The target was a cupin type-2 domain-containing protein from Bacillota: MVKRKVLSSEGSMMLVKVELAEGFVGEIDQHPEEQLSFIEKGQVEFEVNGNKRVLKQGDTQYIPSSIKHRVKVLEECVILDMFSPIRKDLLQG

The starting antibody Fv was: VH: QVQLQESGPGLVKPSQTLSLTCSFSGFSLSTDPFLVGWIRQPSGKGLEWLAYIGFRGSTYYNPSLKSRLTISKDTSKNQVSLKITSVTAADTAVYFCARDESGGRGYWGQGTLVTVSS VL: DIQMTQSTSSLSASVGDRVTITCRASQRIDRYLAWYQQKPGKAVKLLIYYASRLQSGVPSRFSGSGSGTDYTLTISSLQQEDFATYFCQQLFGMPLTFGQGTKLEIK

Modelled complex:
Amino acid sequence: MVKRKVLSSEGSMMLVKVELAEGFVGEIDQHPEEQLSFIEKGQVEFEVNGNKRVLKQGDTQYIPSSIKHRVKVLEECVILDMFSPIRKDLLQG
Amino acid sequence: QVQLQESGPGLVKPSQTLSLTCSFSGFSLSTDPFLVGWIRQPSGKGLEWLAYIGFRGSTYYNPSLKSRLTISKDTSKNQVSLKITSVTAADTAVYFCARDESGGRGYWGQGTLVTVSS
Amino acid sequence: DIQMTQSTSSLSASVGDRVTITCRASQRIDRYLAWYQQKPGKAVKLLIYYASRLQSGVPSRFSGSGSGTDYTLTISSLQQEDFATYFCQQLFGMPLTFGQGTKLEIK
Repeated sequence: MVKRKVLSSEGSMMLVKVELAEGFVGEIDQHPEEQLSFIEKGQVEFEVNGNKRVLKQGDTQYIPSSIKHRVKVLEECVILDMFSPIRKDLLQG
Repeated sequence: QVQLQESGPGLVKPSQTLSLTCSFSGFSLSTDPFLVGWIRQPSGKGLEWLAYIGFRGSTYYNPSLKSRLTISKDTSKNQVSLKITSVTAADTAVYFCARDESGGRGYWGQGTLVTVSS
Repeated sequence: DIQMTQSTSSLSASVGDRVTITCRASQRIDRYLAWYQQKPGKAVKLLIYYASRLQSGVPSRFSGSGSGTDYTLTISSLQQEDFATYFCQQLFGMPLTFGQGTKLEIK
């Protein structure tokens, strides 16, 4: 369903590659770190603070600190997630 | 209101191909994103995921069984099918179809027993 | 593959007891974990999804908790209808995998 790899973790910035299977429906997520997501491949419905947008290759989504968000995968996708500050919970494994 | 019903052969001889069909009511395979697929349970044993198919036709297989499995969908009949080739006694199990939606939830059919016996 | 381990295969308890069933993943699964109940001759019933979310129609005596690799299903006051086999499933990585099950029996 999900493959996640930390590509870089430098200073206050972190880049994570996320591969998601078609039909994956993420649960609501929430974290203090700001997030900027880039759709490298595929298509996803991104819900941020209850507002839904369909994103395709090349699109971006900003997620403010501590705002609830979730994704619903419409086409098998690759998302690049940028965080600031570093999400320490993602370095533990 | 969502319902899944498995249909299978009951008895299959070794080396034959096992064919299963899952019929759906209360939703359409051409609607919202989903994974629909198959799980099996040998008698008195644990559950094993076999395959899923996405609404746009992406297929996902358990690697340990991938060479023997084919999952397909027929949107006009609102059905998902699974074939397992070259069956043995180890393939005797109750077979469930299942649908994931919203939040990773699993909705399961009642299951159908398939026995592989010579 | 992500292995799911339910170290207890059988558990005896009495009506009214608080029961805890555990499930451990071989790697982090980010709370993408479900709990199921199975009784002989009956359909598999979803109890808990996303580690702690109660499925509609499931009694509130059922709860789930955990993160990382360690997850728990709790029944706060066991009822007669709760004697069944309980399975965990991870939905994080493919292949999707299940624990071996814990059979809950009358003491």

Every structure and binding outcome here was computed rather than measured.

## Mutant 1

The first mutant, H:Pro33→Ile/H:Glu101→Gln/L:Met94→Phe, was predicted to bind more strongly than the starting design and became the current lead. (H: and L: mark the binder's heavy and light chains, target residues have no prefix, and each chain is numbered sequentially.)

In CDR-H1, proline had only grazed Leu74, whereas isoleucine packed against Gly23, Lys72 and Leu74. In CDR-L3, phenylalanine kept methionine's contact with Met1 and added Ala21. H:Gln101 in CDR-H3 merely brushed Val25, as glutamate had. Broader nonpolar packing probably helped, though no single change could be credited.

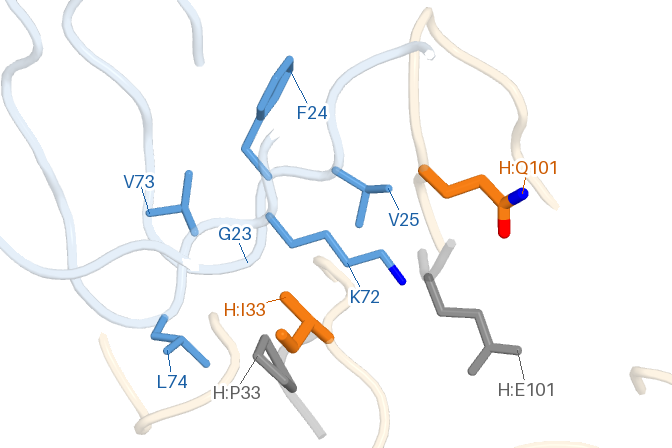
H:Pro33→Ile/H:Glu101→Gln near Gly23, Val25, Lys72 and Leu74, with old side chains gray, new ones orange and target residues blue. The close-ups each come from a single predicted structure, whose polar contacts are dashed; only those that persist from model to model count as bonds in the text.

## Mutant 2

Predicted affinity after H:Leu35→Val/H:Gly103→Arg/L:Tyr50→Thr turned out lower, so the current lead stood. H:Leu35 in CDR-H1 had spanned Met1, Glu22 and Gly23, but the shorter valine reached only Gly23. In CDR-H3, a glycine that had skimmed Val25 and Glu27 became a positive charge near the target's Arg70. L:Thr50 in CDR-L2 still packed against Glu27 and added a hydrogen bond, while H:Ser102 lost its own bond to that residue. Thinner packing and charge repulsion were both plausible costs.

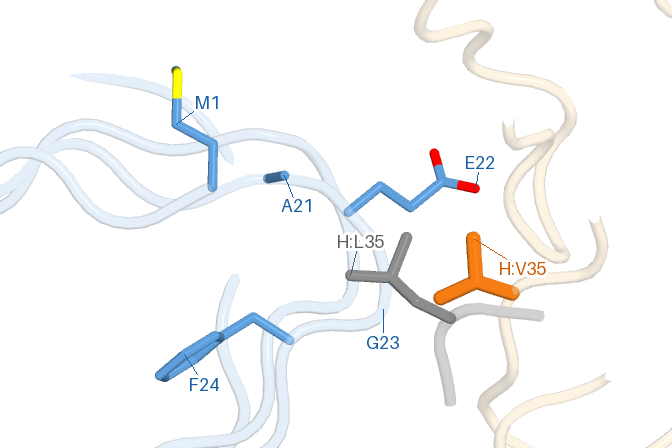
H:Leu35→Val beside Met1, Glu22 and Gly23.

## Mutant 3

In the calculations, H:Gly54→Val/L:Tyr49→Asn appeared to compromise binding severely, and it was dropped. H:Gly54 in CDR-H2 had lain just within reach of Glu22, and the framework residue L:Tyr49 had rested against Glu27. The mutant could not be placed reliably on the target, so there were no new contacts to explain the result.

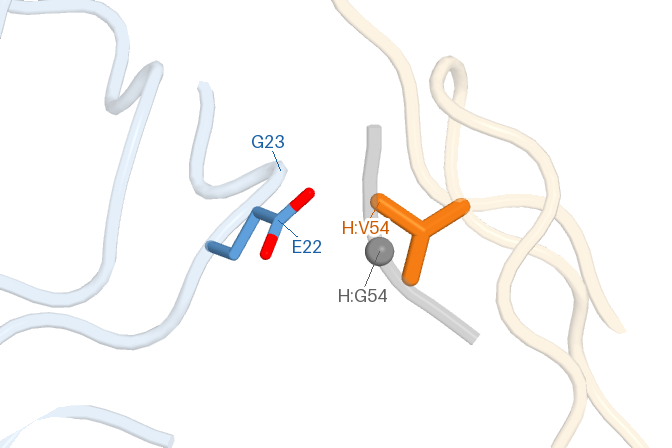
H:Gly54→Val beside Glu22 and Gly23.

## Mutant 4

Next came H:Phe55→Tyr/H:Tyr60→Phe/L:Phe94→Met, which was predicted to bind more weakly than the current lead and was set aside. In CDR-H2, H:Tyr55 still met Leu74 but lost the hydrogen bond from its backbone to Glu22. Lacking a hydroxyl, H:Phe60 gave up hydrogen bonds to Glu76 and the Glu22 backbone. Both it and L:Met94 also lost contact with Ala21. Any of these losses could have contributed.

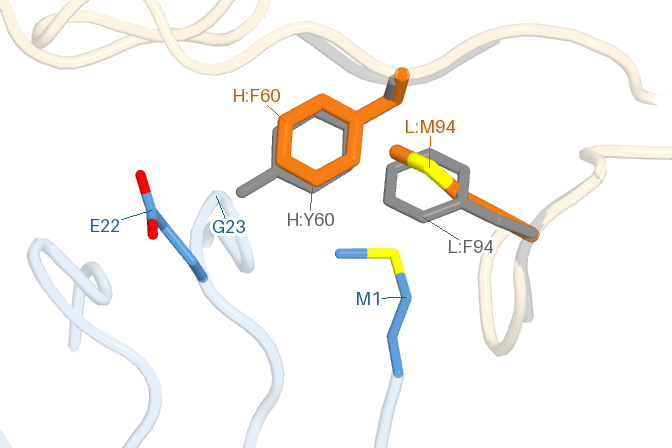
H:Tyr60→Phe/L:Phe94→Met near Met1, Glu22 and Gly23, with the old binder laid onto the new pose.

## Mutant 5

Computed affinity following H:Gly54→Tyr/L:Arg28→Ser/L:Tyr50→Ser was far lower, and nothing was kept. L:Arg28 in CDR-L1 had bonded to the Gln92 backbone and leaned on Gly93, while L:Tyr50 had covered Glu27. Again no trustworthy pose emerged. Both mutants replacing H:Gly54 had now behaved this way, suggesting that the loop beside Glu22 needed glycine's small size or flexibility, although neither isolated that change.

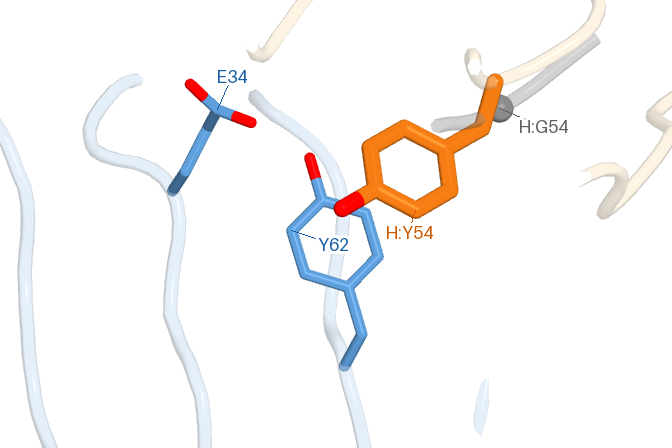
H:Gly54→Tyr with the target's Glu34 and Tyr62, the old binder overlaid on the new pose.

## Mutant 6

As modelled, H:Tyr60→Leu/L:Leu91→Gly appeared to weaken binding, leaving the current lead in place. Leucine could not supply tyrosine's hydrogen bonds to Glu76 and the Glu22 backbone, and it scarcely reached Ala21. In CDR-L3, removing the L:Leu91 side chain reduced packing against Met1 to a glancing contact with Met1 and Val2. Either loss might have mattered.

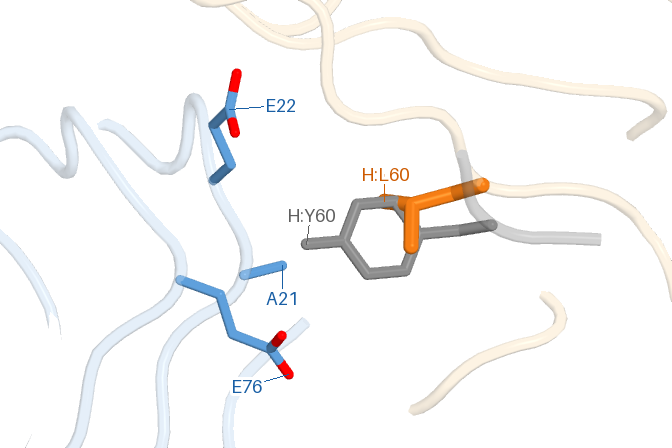
H:Tyr60→Leu near Ala21, Glu22 and Glu76.

## Mutant 7

H:Phe55→Arg/H:Tyr60→Trp was evaluated next. This binder was predicted to bind far more weakly than the current lead and was discarded. Its pose was too uncertain to interpret. In chemical terms, arginine put a charge where phenylalanine had met nonpolar Leu74, and tryptophan was bulkier than tyrosine and lacked its hydroxyl, but both explanations remained conjecture.

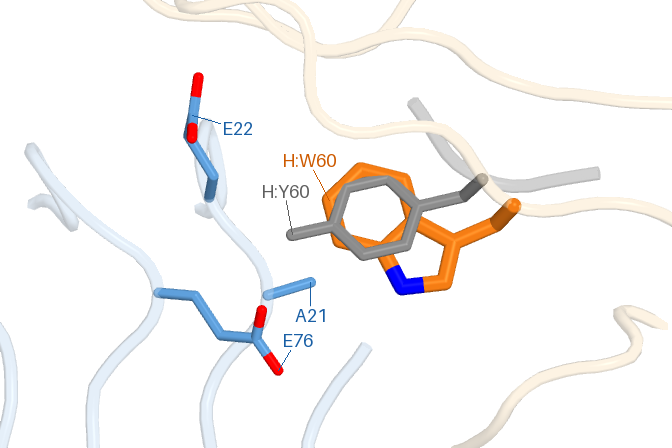
H:Tyr60→Trp near Ala21, Glu22 and Glu76.

## Mutant 8

Modelled affinity after H:Phe55→Ile/H:Ser102→Lys/L:Tyr32→Met came out lower, and the current lead stayed. H:Ile55 kept its backbone bond to Glu22 but no longer packed against Leu74. H:Ser102 in CDR-H3 had nestled along Val25, Gly26 and Glu27, hydrogen-bonding to the last. Lysine retained only Val25 and formed no salt bridge, a reminder that opposite charges also need suitable geometry. In CDR-L1, methionine kept tyrosine's contact with Phe24 but lost Val2.

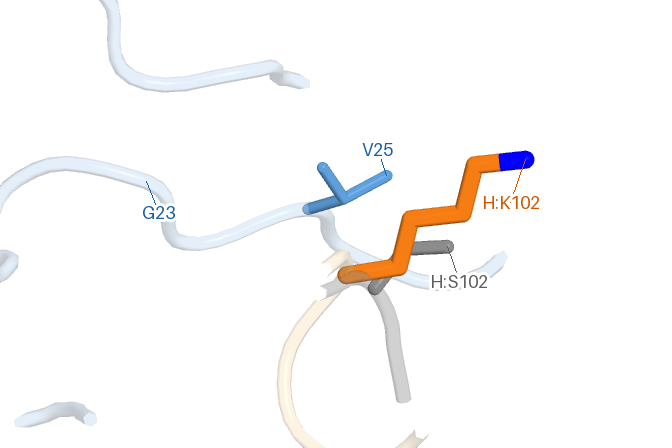
H:Ser102→Lys near Gly23 and Val25, with the old binder superimposed on the new pose.

## Mutant 9

In the predictions, H:Ser58→Asn appeared roughly neutral and was not adopted. At this CDR-H2 position, both residues packed against Glu22 and bonded to it through their backbone. Asparagine traded serine's side-chain hydrogen bond to Glu22 for one to Glu76, apparently an even exchange between acidic partners.

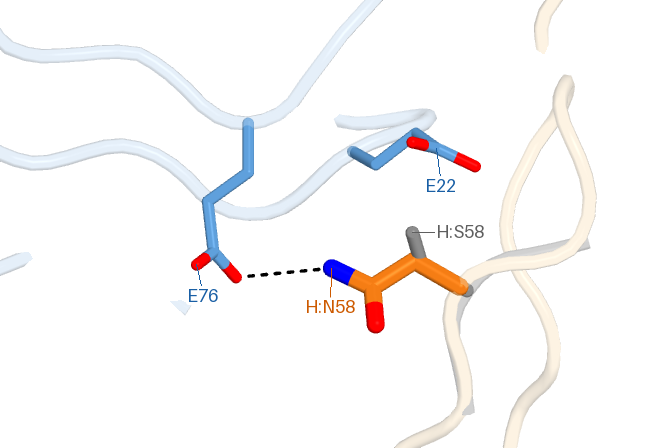
H:Ser58→Asn beside Glu22 and Glu76.

## Mutant 10

Evaluated alone, H:Tyr60→Phe was predicted to bind more weakly than the current lead, so tyrosine stayed. The ring still lay against Ala21, but the hydrogen bonds to Glu76 and the Glu22 backbone disappeared, and H:Ile33, H:Leu35 and H:Ser102 also lost contacts. Because only the hydroxyl had been removed, this was the cleanest evidence that its bonds mattered, consistent with the mutants carrying leucine or tryptophan here.

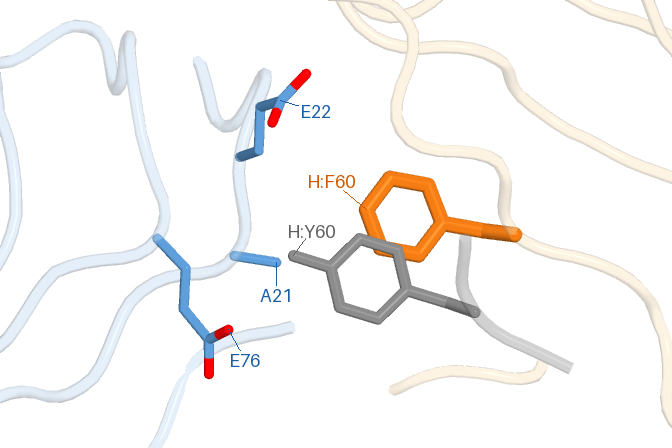
H:Tyr60→Phe near Ala21, Glu22 and Glu76.

## Mutant 11

Predicted affinity following L:Asp30→Phe turned out higher, and this mutant became the current lead. The CDR-L1 aspartate had formed a salt bridge with Arg4. Phenylalanine instead packed against Arg4 and reached Gly93. Exposed salt bridges often contribute little because water competes for both charges, so the ring probably gained more by covering surface than was lost with the charge pair.

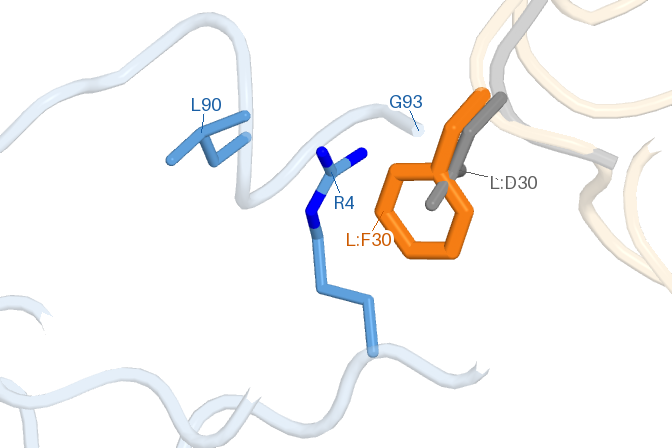
L:Asp30→Phe near Arg4, Leu90 and Gly93.

## Mutant 12

In the calculations, H:Ser102→Leu/L:Leu91→Tyr appeared to compromise binding greatly, and it was rejected. In the current lead, H:Ser102 hydrogen-bonded to the backbones of Val25 and Glu27. Leucine offered only packing against Phe24 and Val25. L:Tyr91, despite its size, hardly touched Met1, where leucine had fitted. H:Ile33, H:Leu35 and H:Phe55 also lost contacts, suggesting that the added bulk disturbed the wider fit.

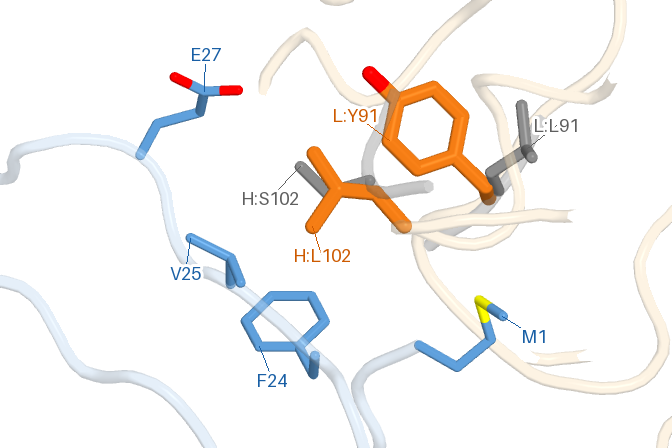
H:Ser102→Leu/L:Leu91→Tyr near Met1, Phe24, Val25 and Glu27, with the old binder laid onto the new pose.

## Mutant 13

The reversion L:Phe94→Met gave a binder expected to bind more weakly than the current lead, so phenylalanine remained. Methionine still touched Met1 but lost Ala21, and nearby L:Leu91 also slipped off Met1. This isolated one change from the first mutant and suggested that the rigid ring both bridged Met1 and Ala21 and supported its neighbor's packing.

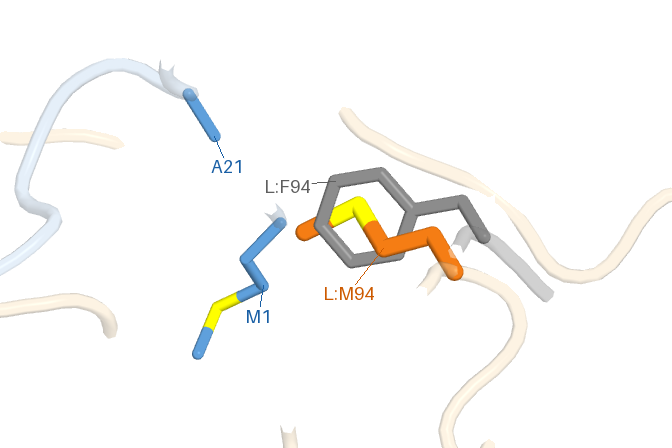
L:Phe94→Met beside Met1 and Ala21.

## Mutant 14

Computed affinity after H:Arg105→Phe was lower, and arginine was retained. Neither side chain at this CDR-H3 position contacted the target consistently. Elsewhere, H:Leu35 and L:Arg28 lost packing while H:Phe55 and L:Tyr32 gained some. The contacts did not clearly explain the result, which may have been indirect.

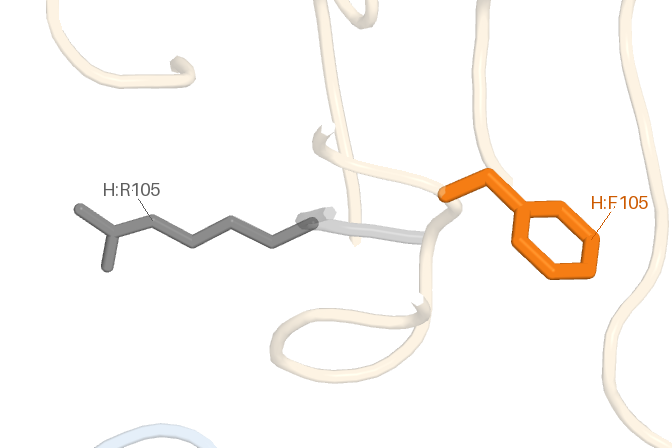
H:Arg105→Phe with the old binder overlaid on the new pose and no target residue close enough to draw.

## Mutant 15

As modelled, H:Phe34→Val/L:Phe92→Gly appeared to boost binding, and both changes entered the current lead. H:Phe34 in CDR-H1 had packed against Val25, whereas valine only grazed Gly23. L:Phe92 in CDR-L3 had rested on Val2 and made backbone hydrogen bonds with Met1 and Val2, whereas glycine merely skimmed that stretch.

These local losses did not explain the gain. However, H:Ile33 now reached Val25, H:Tyr52 met Met1, and H:Tyr60 packed against Glu76. Removing one or both rings may have let other residues settle closer.

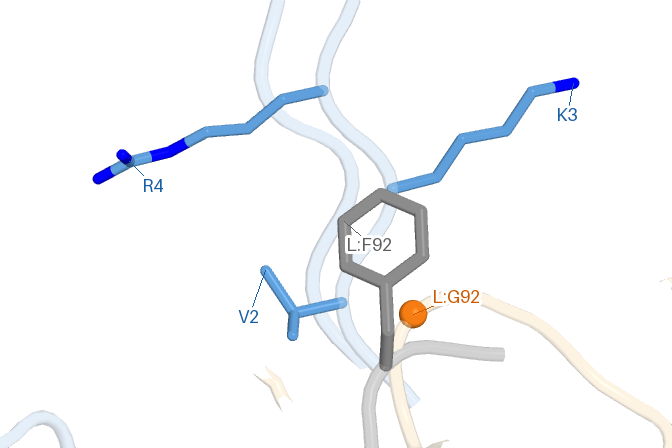
L:Phe92→Gly near Val2, Lys3 and Arg4.

## Mutant 16

H:Leu35→His/L:Arg28→Asn was predicted to bind far more weakly than the current lead and was not kept. Histidine exchanged leucine's packing across Met1, Glu22 and Gly23 for a hydrogen bond to the Gly23 backbone, and H:Tyr52 and H:Asp100 lost Met1 too. L:Asn28 kept Gly93 and bonded to the Gln92 backbone, but surrendered arginine's bonds to the Leu90 and Leu91 backbones. A looser hold on either end of the target chain could have been responsible.

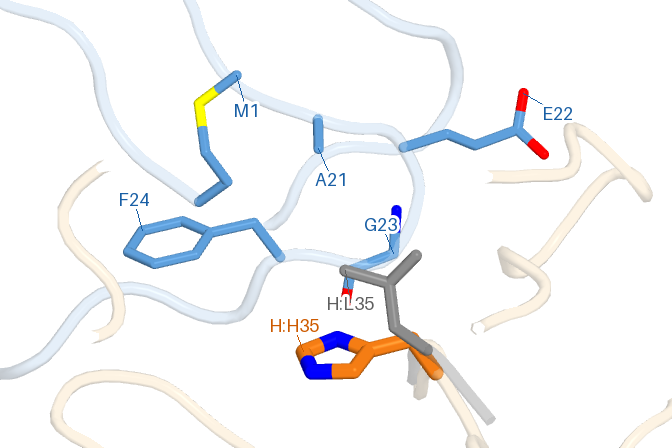
H:Leu35→His beside Met1, Glu22 and Gly23.

## The overall best design

Mutant 15 was the best design, with far stronger predicted binding than the start and a confidently modelled interface. It carried H:Pro33→Ile/H:Phe34→Val/H:Glu101→Gln/L:Asp30→Phe/L:Phe92→Gly/L:Met94→Phe.

Its sequence was: VH: QVQLQESGPGLVKPSQTLSLTCSFSGFSLSTDIVLVGWIRQPSGKGLEWLAYIGFRGSTYYNPSLKSRLTISKDTSKNQVSLKITSVTAADTAVYFCARDQSGGRGYWGQGTLVTVSS VL: DIQMTQSTSSLSASVGDRVTITCRASQRIFRYLAWYQQKPGKAVKLLIYYASRLQSGVPSRFSGSGSGTDYTLTISSLQQEDFATYFCQQLGGFPLTFGQGTKLEIK

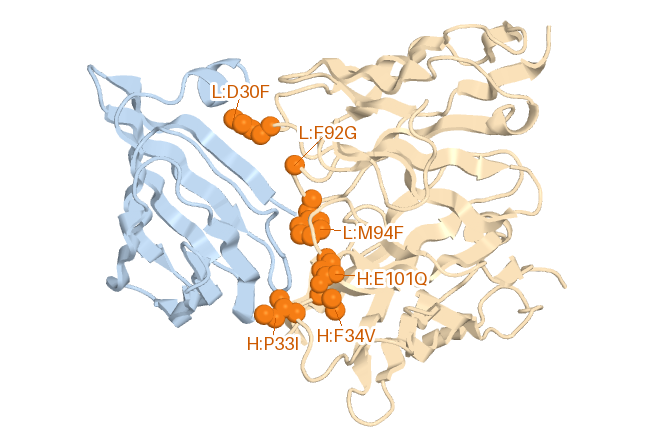
The whole final complex, with the target pale blue, the binder pale orange and side chains that differ from the start as orange spheres.

## What this target wanted

The predictions favored nonpolar cover over Met1, the Ala21 to Val25 loop and Leu74, supplied by aliphatic H:Ile33, H:Leu35 and L:Leu91 and aromatic H:Phe55, L:Tyr32 and L:Phe94. Near Arg4 they preferred the L:Phe30 ring to a salt bridge, with L:Arg28 holding the target's C-terminal backbone.

The acidic residues were best served by well-placed donors. H:Tyr60 needed its hydroxyl, H:Ser58 could also be asparagine, and small H:Ser102 suited Glu27. H:Arg56 and L:Arg53 paired with Glu75 and Glu27, though neither was varied.

Single changes argued for keeping H:Tyr60, L:Phe30, L:Phe94 and even the noncontacting H:Arg105. Combined changes argued, less certainly, for small residues at H:34 and L:92, and against replacing H:Gly54, enlarging H:Ser102, resizing L:Leu91, or making H:Leu35 shorter or polar.